Client: The target is a transcriptional coactivator p15 (PC4) C-terminal domain-containing protein from Verrucomicrobiota.

Target sequence: MKLRQAQVWKVGSDYFRIVKLERLVVDYKSTPTHNAKEGIHVRTSKKEFCRLIKGAELVQSPKTP

Starting nanobody: EVQLVESGGGLVKPGGSLRLSCAASGRTSDIQAMAWFRQAPGKEREFVSAISRGGNTHYADSVKGRFTISRDNAKNSLYLQMNSLRAEDTAVYYCAALLIYREGGRTIAKIYWGQGTLVTVSS

Predicted complex (target, then binder):
Amino acid sequence: MKLRQAQVWKVGSDYFRIVKLERLVVDYKSTPTHNAKEGIHVRTSKKEFCRLIKGAELVQSPKTP
Amino acid sequence: EVQLVESGGGLVKPGGSLRLSCAASGRTSDIQAMAWFRQAPGKEREFVSAISRGGNTHYADSVKGRFTISRDNAKNSLYLQMNSLRAEDTAVYYCAALLIYREGGRTIAKIYWGQGTLVTVSS
Repeated sequence: MKLRQAQVWKVGSDYFRIVKLERLVVDYKSTPTHNAKEGIHVRTSKKEFCRLIKGAELVQSPKTP
Repeated sequence: EVQLVESGGGLVKPGGSLRLSCAASGRTSDIQAMAWFRQAPGKEREFVSAISRGGNTHYADSVKGRFTISRDNAKNSLYLQMNSLRAEDTAVYYCAALLIYREGGRTIAKIYWGQGTLVTVSS
């Protein structure tokens, strides 16, 4: 498992920021640009989130908690 | 490409209720999540609620317990039931859809917006 809160994944030209991470569920915010203030906060299963980021680049990772 | 059309806005007294609808058309099979945002005069647009394809919901703290988001997948429609309305809920409410699709071997995530529907909460 490589998911951590505050990670940002680049999916094509867009960004998925993990805002809350639970055992089976991920909350992420999807933004069209790096600096966008508008984003959709989506709650989904970890299984679905991992499918969405398959092959994506991890562009931001938090320091060790 | 997706088109989103909101309806159900209007004038309501504090404590009242309204139900907003958003009809989605076009390439709706690529929609991963739908959401409501709102923008009050002089303020930035803010997130209200979202529902994922799988039915998971999320609410902004300011609306929890008062607003309920729902979706009818057969009709490609999104709803927002707004109860116990307050003056500070006055805003233009926007429907949004997050689409995720592949193009040229790459995965694209894109947000589509409706035109908005006005909700006014006033005595």

Consultant: The structures and binding effects here are model predictions, so experiments might show something different.

Client: The first step is K110A in the binder's CDR3, numbering sequentially along each chain. What happens?

Consultant: It is predicted to be tolerated, with binding about unchanged. Neither version has a reliable placement on the target, so there are no contacts to compare. The starting design remains the reference, meaning the best design so far.

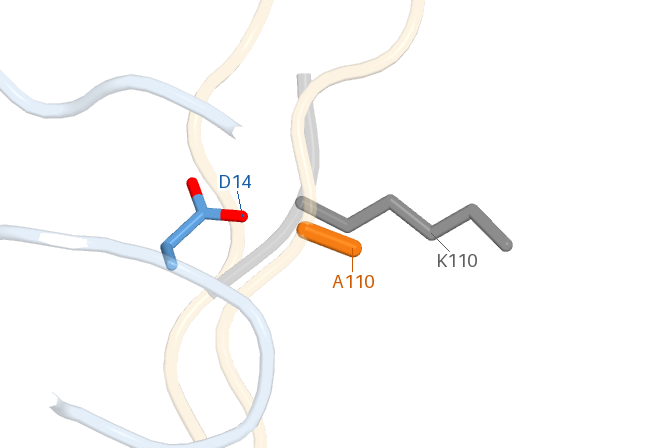
Binder K110A beside target D14, with the old side chain gray, the new one orange and target residues blue. Only one of the repeated predictions is pictured each time, with dashes for its possible hydrogen bonds; some don't hold up in repeat predictions, and the text doesn't count them.

Client: What about A109K, next door?

Consultant: Computed binding goes down. A long, positive side chain replaces a methyl group, but with neither design docked convincingly, the cause is unclear.

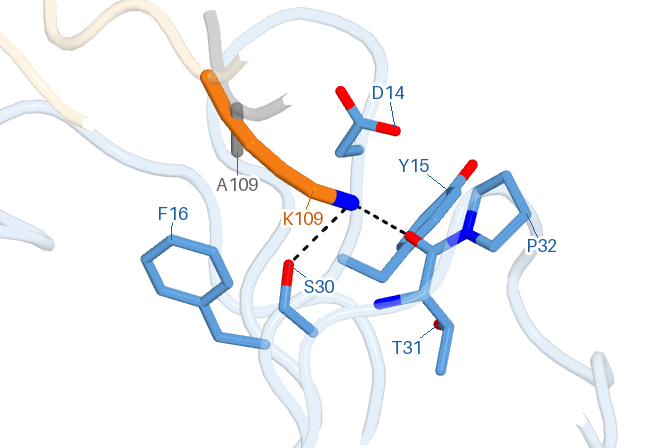
Binder A109K with target D14, Y15, F16 and S30 to P32.

Client: And A35Q, in CDR1?

Consultant: That is predicted to weaken binding too. Glutamine adds both size and polarity, and the complex is too uncertain to say which matters.

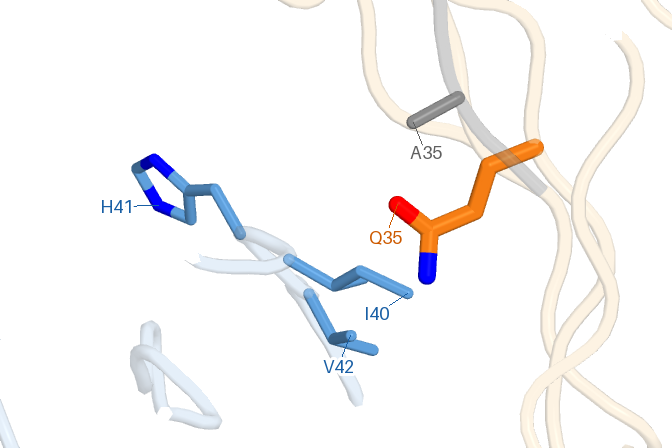
Binder A35Q with target I40, H41 and V42.

Client: How do L98M and I111W fare together in CDR3?

Consultant: The pair is predicted to be damaging. Both positions stay hydrophobic, one becoming more flexible and the other bulkier. No dependable contacts emerge, and neither mutation can be singled out.

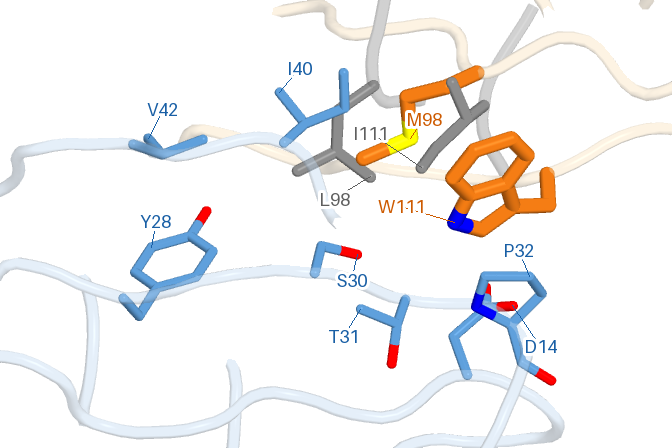
Binder L98M and I111W with target D14, Y28, S30 to P32, I40 and V42.

Client: What does N56H do in CDR2?

Consultant: Computed binding holds about level. Exchanging an amide for an imidazole ring leaves the binder's position unresolved, and the mutation is not kept.

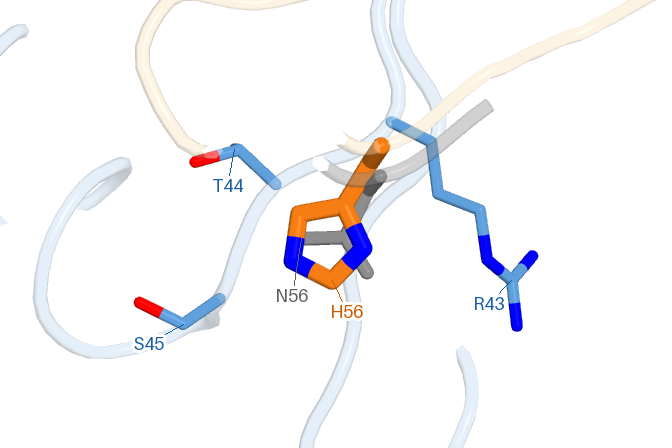
Binder N56H with target R43, T44 and S45.

Client: And L98W combined with A109E?

Consultant: They are predicted to be tolerated, without a gain. A large aromatic ring and a negative charge in CDR3 still give no trustworthy complex, so the starting design stays the reference.

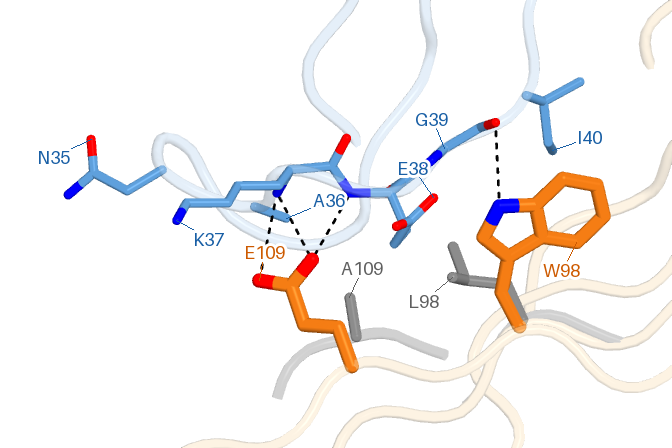
Binder L98W and A109E with target N35 to I40, the old binder overlaid on the new pose.

Client: What about L98Q alone?

Consultant: It is predicted to strengthen binding greatly, and it becomes the reference. The binder now has a well-defined placement, with its Q98 hydrogen bonding to Y28 and S30 on a target strand. An amide can pair with hydroxyl groups as leucine cannot, which plausibly helps fix the binder at this site.

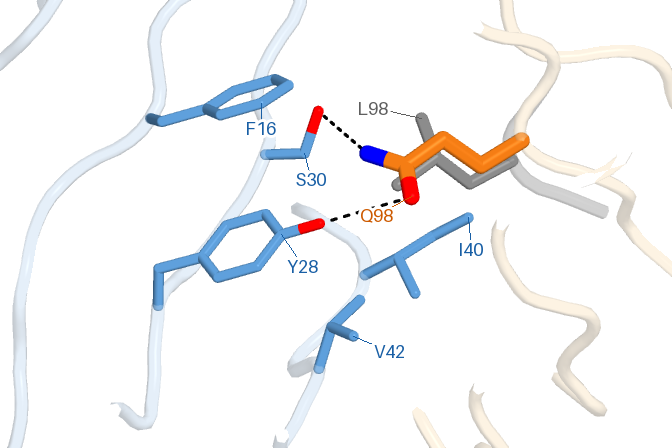
Binder L98Q with target F16, Y28, S30, I40 and V42.

Client: With Q98 in place, how does A109F do?

Consultant: Computed binding goes down sharply. Binder A109 rests against target V11 and D14, and its backbone hydrogen bonds to target S13. With phenylalanine, the defined placement is lost. The loop probably lies too close to the target here to admit a ring.

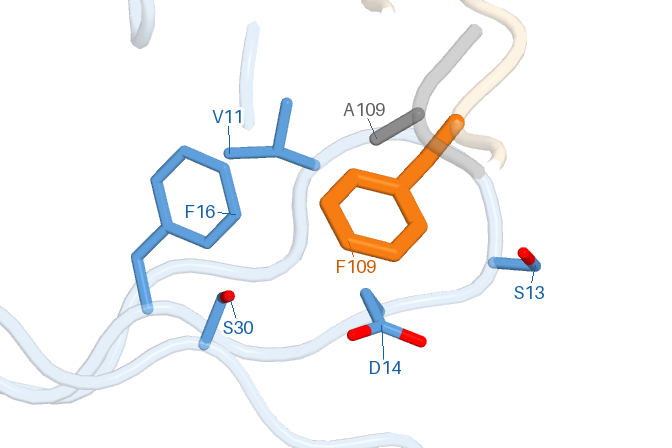
Binder A109F with target V11, S13, D14, F16 and S30.

Client: What comes of A35V?

Consultant: Valine is predicted to be tolerated, and the reference stands. Like alanine, it leans on target I40. Binder Q98 gains contact with that same isoleucine, while binder F37, A109 and I111 lose touch with target E38, V11 and I40, respectively. The extra bulk seems to redistribute contacts for no net benefit.

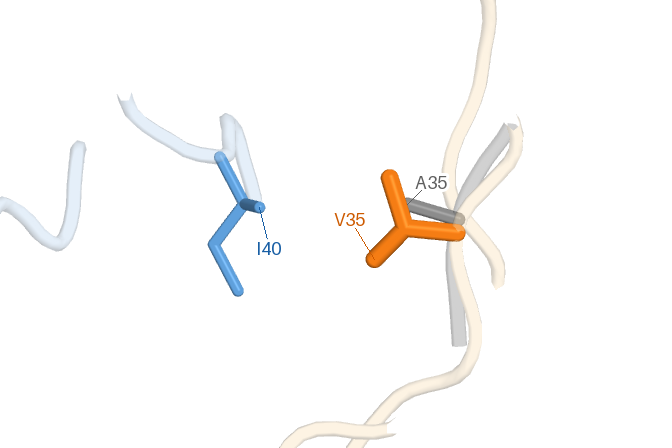
Binder A35V with target I40.

Client: The next step pairs A33F in CDR1 with H58I in CDR2. What is the result?

Consultant: It is predicted to be severely damaging. In the reference, binder A33 touches target V42, and binder H58 lies against target H41 and hydrogen bonds to it. The variant no longer docks reliably. Phenylalanine may crowd the strand, and isoleucine cannot make a side-chain hydrogen bond, so either or both could be responsible.

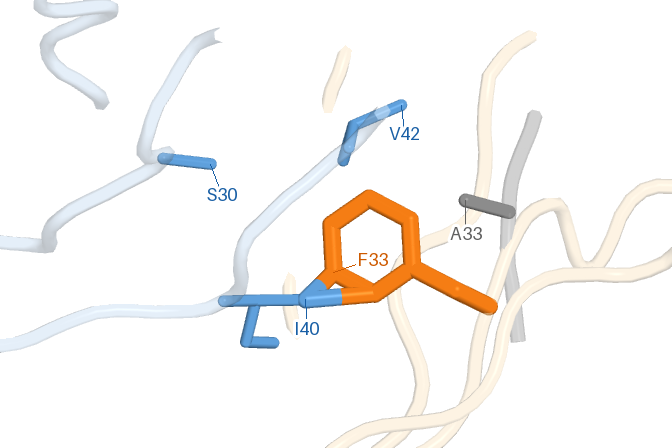
Binder A33F with target S30, I40 and V42.

Client: How about A50H, in CDR2?

Consultant: That is predicted to weaken binding. Alanine only grazes target I40 and H41, whereas histidine presses against both and hydrogen bonds to the H41 backbone. But the binder also shifts. Its F37 gains target P32 and its F47 gains target E38 and G39, while its Q32 loses a hydrogen bond to target E48 and contact with target L52, and its A33 leaves target V42. Richer contacts at one position need not improve the whole interface.

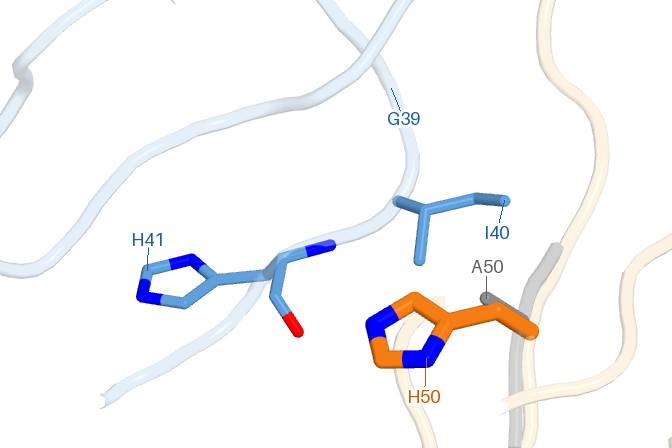
Binder A50H with target G39, I40 and H41, the old binder overlaid on the new pose.

Client: And N56D?

Consultant: Computed binding goes down. Binder N56 sits against target R43, but aspartate finds no lasting partner, even though its charge might seem to suit arginine. The binder shifts, with the same gains and losses elsewhere as for A50H. Losing the arginine contact may contribute, though the contacts do not explain why aspartate fails to hold it.

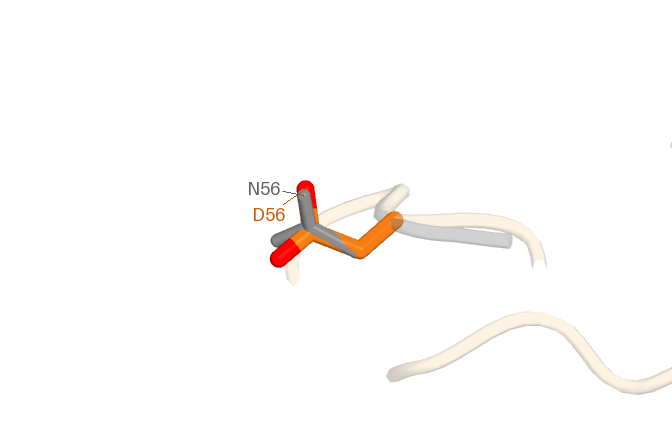
Binder N56D, the old binder overlaid on the new pose, with no target residue near enough to draw.

Client: What does K110H do?

Consultant: It is predicted to be damaging, so the L98Q design remains the reference. Lysine and histidine each just brush target D14, and binder E44 even gains a salt bridge to target K37. These contacts do not account for the decline.

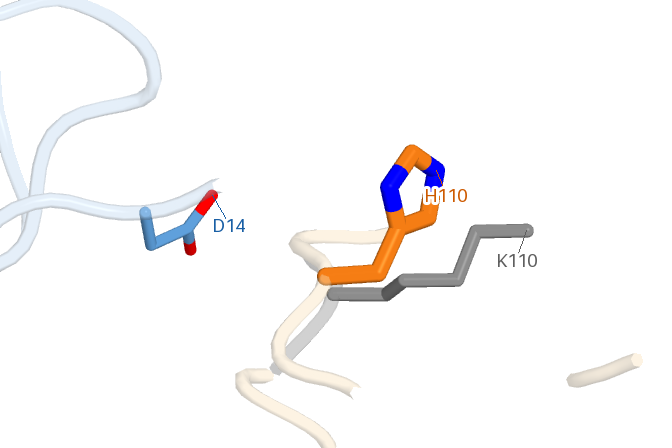
Binder K110H with target D14.

Client: What about S52E in CDR2 together with A109G?

Consultant: Computed binding goes up by a wide margin, and both mutations enter the reference. Binder S52 hydrogen bonds to the backbone of target R43, while E52 instead lies against target H41. Binder G109 gives up alanine's closer fit and the backbone bond to target S13 for glancing contacts with target V11, D14, F16 and L52.

The binder shifts, bringing its F37 onto target P32 and its F47 onto target E38 and G39, and giving up the contacts described for its Q32 and A33. That exchange also accompanies A50H and N56D, so it cannot explain the gain by itself. Glycine may let the loop settle, or glutamate's reach may help, but this step does not separate them.

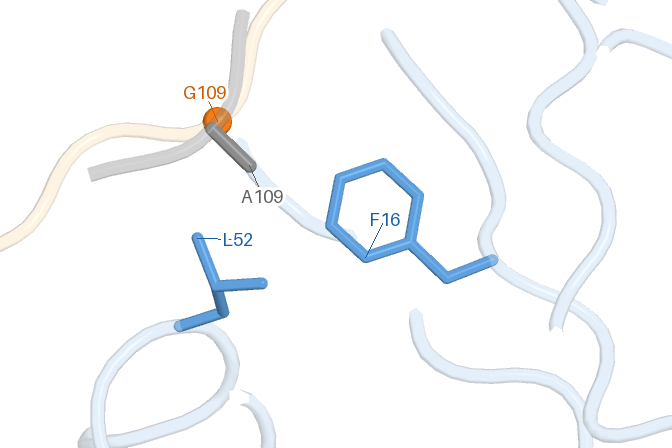
Binder A109G with target F16 and L52, the old binder overlaid on the new pose.

Client: From there, how do G109A and I111F fare?

Consultant: Together they are predicted to weaken binding drastically. Binder I111 nestles against target D14, S30, T31 and I40, with a backbone hydrogen bond to D14, while binder G109 only skims the surface. Enlarging both leaves no credible placement. Crowding is a reasonable guess, but with phenylalanine also present, this does not prove that glycine is required.

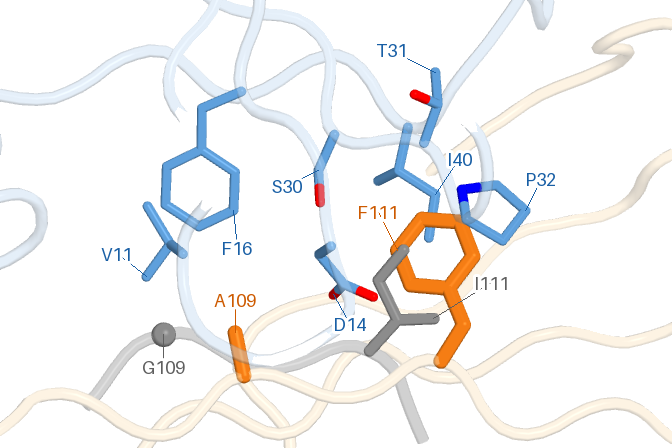
Binder G109A and I111F with target V11, D14, F16, S30 to P32 and I40.

Client: And Q98L, which restores the original leucine?

Consultant: It is predicted to be advantageous and is carried forward. By this stage, binder Q98 hydrogen bonds to target S30 but no longer to Y28, and touches target I40 and V42. Leucine gives up that bond and fits against target F16, Y28, S30 and I40, a largely hydrophobic patch that probably suits it in this arrangement.

Elsewhere, binder A50 gains target I40, and binder E52 gains target V42 and a hydrogen bond to the target's R43 backbone. Binder F37 loses target P32, and binder I100 loses target E48 and L52. The preference at position 98 has reversed with E52 and G109 present, so it appears to depend on the surrounding sequence.

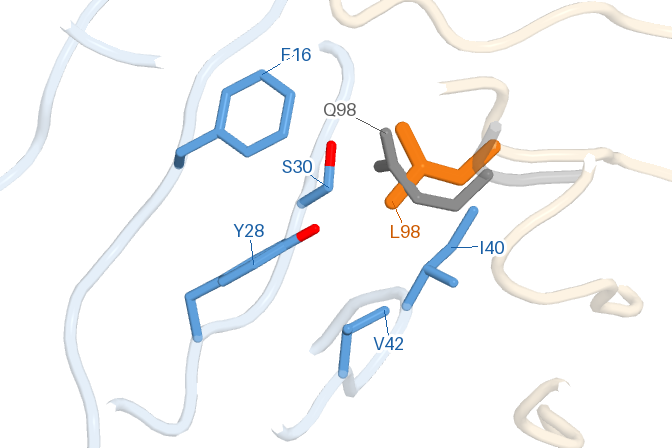
Binder Q98L with target F16, Y28, S30, I40 and V42.

Client: What happens with A35L?

Consultant: Computed binding goes down steeply. Binder A35 sits against target I40, and with leucine the docking becomes uncertain. Since valine is tolerated and glutamine is unfavorable in earlier backgrounds, the likely explanation is that only a short side chain fits.

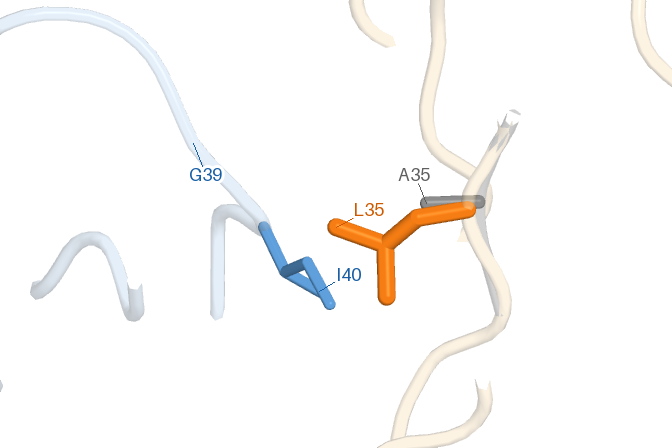
Binder A35L with target G39 and I40, the variant overlaid on the earlier design's pose.

Client: How about E52G with I108P in CDR3?

Consultant: That combination is predicted to be highly damaging. Glycine keeps none of binder E52's steady contacts with target H41, V42 and the R43 backbone. At binder position 108, both residues make only faint contact with target L52, which binder I100 now regains. Losing the glutamate's contacts is the visible cost, but proline could also strain CDR3, so the blame cannot be assigned.

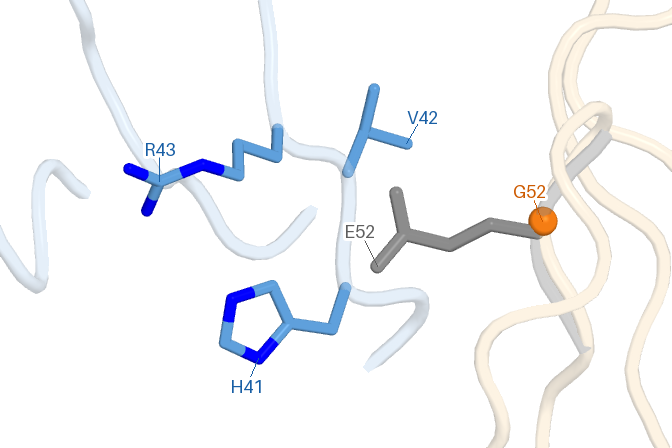
Binder E52G with target H41, V42 and R43.

Client: And N56S?

Consultant: Serine is predicted to be tolerated, with no real change, and the reference keeps asparagine. Neither side chain has a persistent target contact in this arrangement, which fits the neutral result.

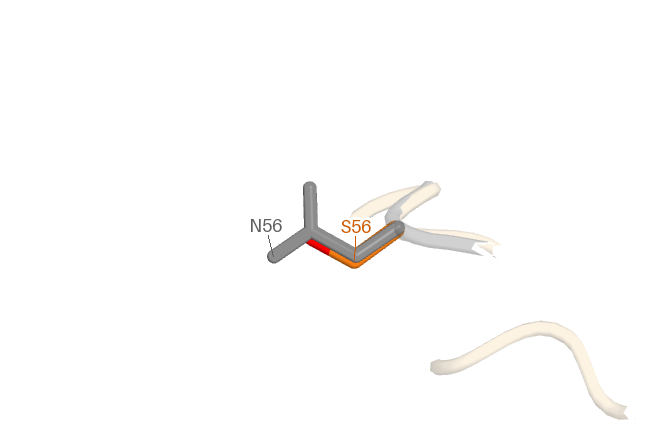
Binder N56S, with no target residue near enough to draw.

Client: Which design comes out best overall?

Consultant: The reference after Q98L. It has a confidently modelled interface and is predicted to bind far better than the start. Because position 98 returns to leucine, it differs only by S52E and A109G.

Final sequence: EVQLVESGGGLVKPGGSLRLSCAASGRTSDIQAMAWFRQAPGKEREFVSAIERGGNTHYADSVKGRFTISRDNAKNSLYLQMNSLRAEDTAVYYCAALLIYREGGRTIGKIYWGQGTLVTVSS

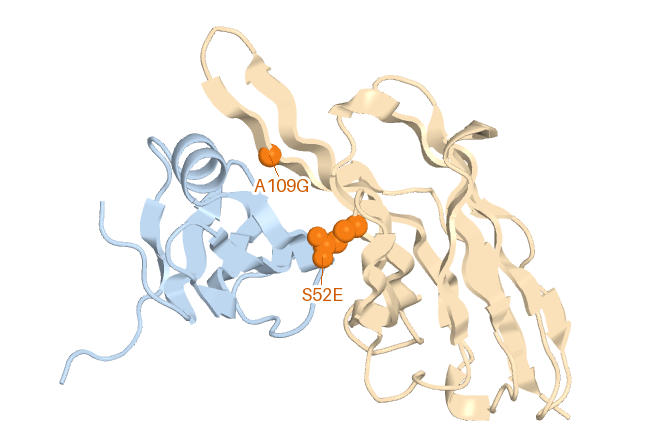
The whole final complex, with the target pale blue, the binder pale orange and the changes from the start, S52E and A109G, as orange spheres.

Client: So what does this target want from a binder?

Consultant: The predictions favor a close, mostly hydrophobic fit over its strands. Target I40 is central, surrounded by binder A35, F37, A50, L98 and I111. Binder L98 also reaches target F16, Y28 and S30, while binder I111 covers target S30 and T31 and bonds through its backbone to target D14. Alongside, binder E52 and H58 meet target H41, and E52 extends to the target's V42 and R43 backbone.

Around that core, binder F47 covers target E38 and G39, binder W113 meets target P32, and binder T107 rests on the target helix at R51 and L52. Binder R102 lies near the like-charged target R51, a possible liability that no step tests.

The favored side chains on the binder are short at 35, alanine over histidine at 50, and glutamate at 52 paired with glycine at 109. Leucine is preferred at 98 once that pair is present, although glutamine is preferred without it. The predictions argue against leucine or glutamine at 35, phenylalanine or lysine at 109, aspartate at 56 and histidine at 110. They also favor keeping A33, H58, I108 and I111, with no aromatic ring at 33 or 111, though that evidence comes only from paired mutations.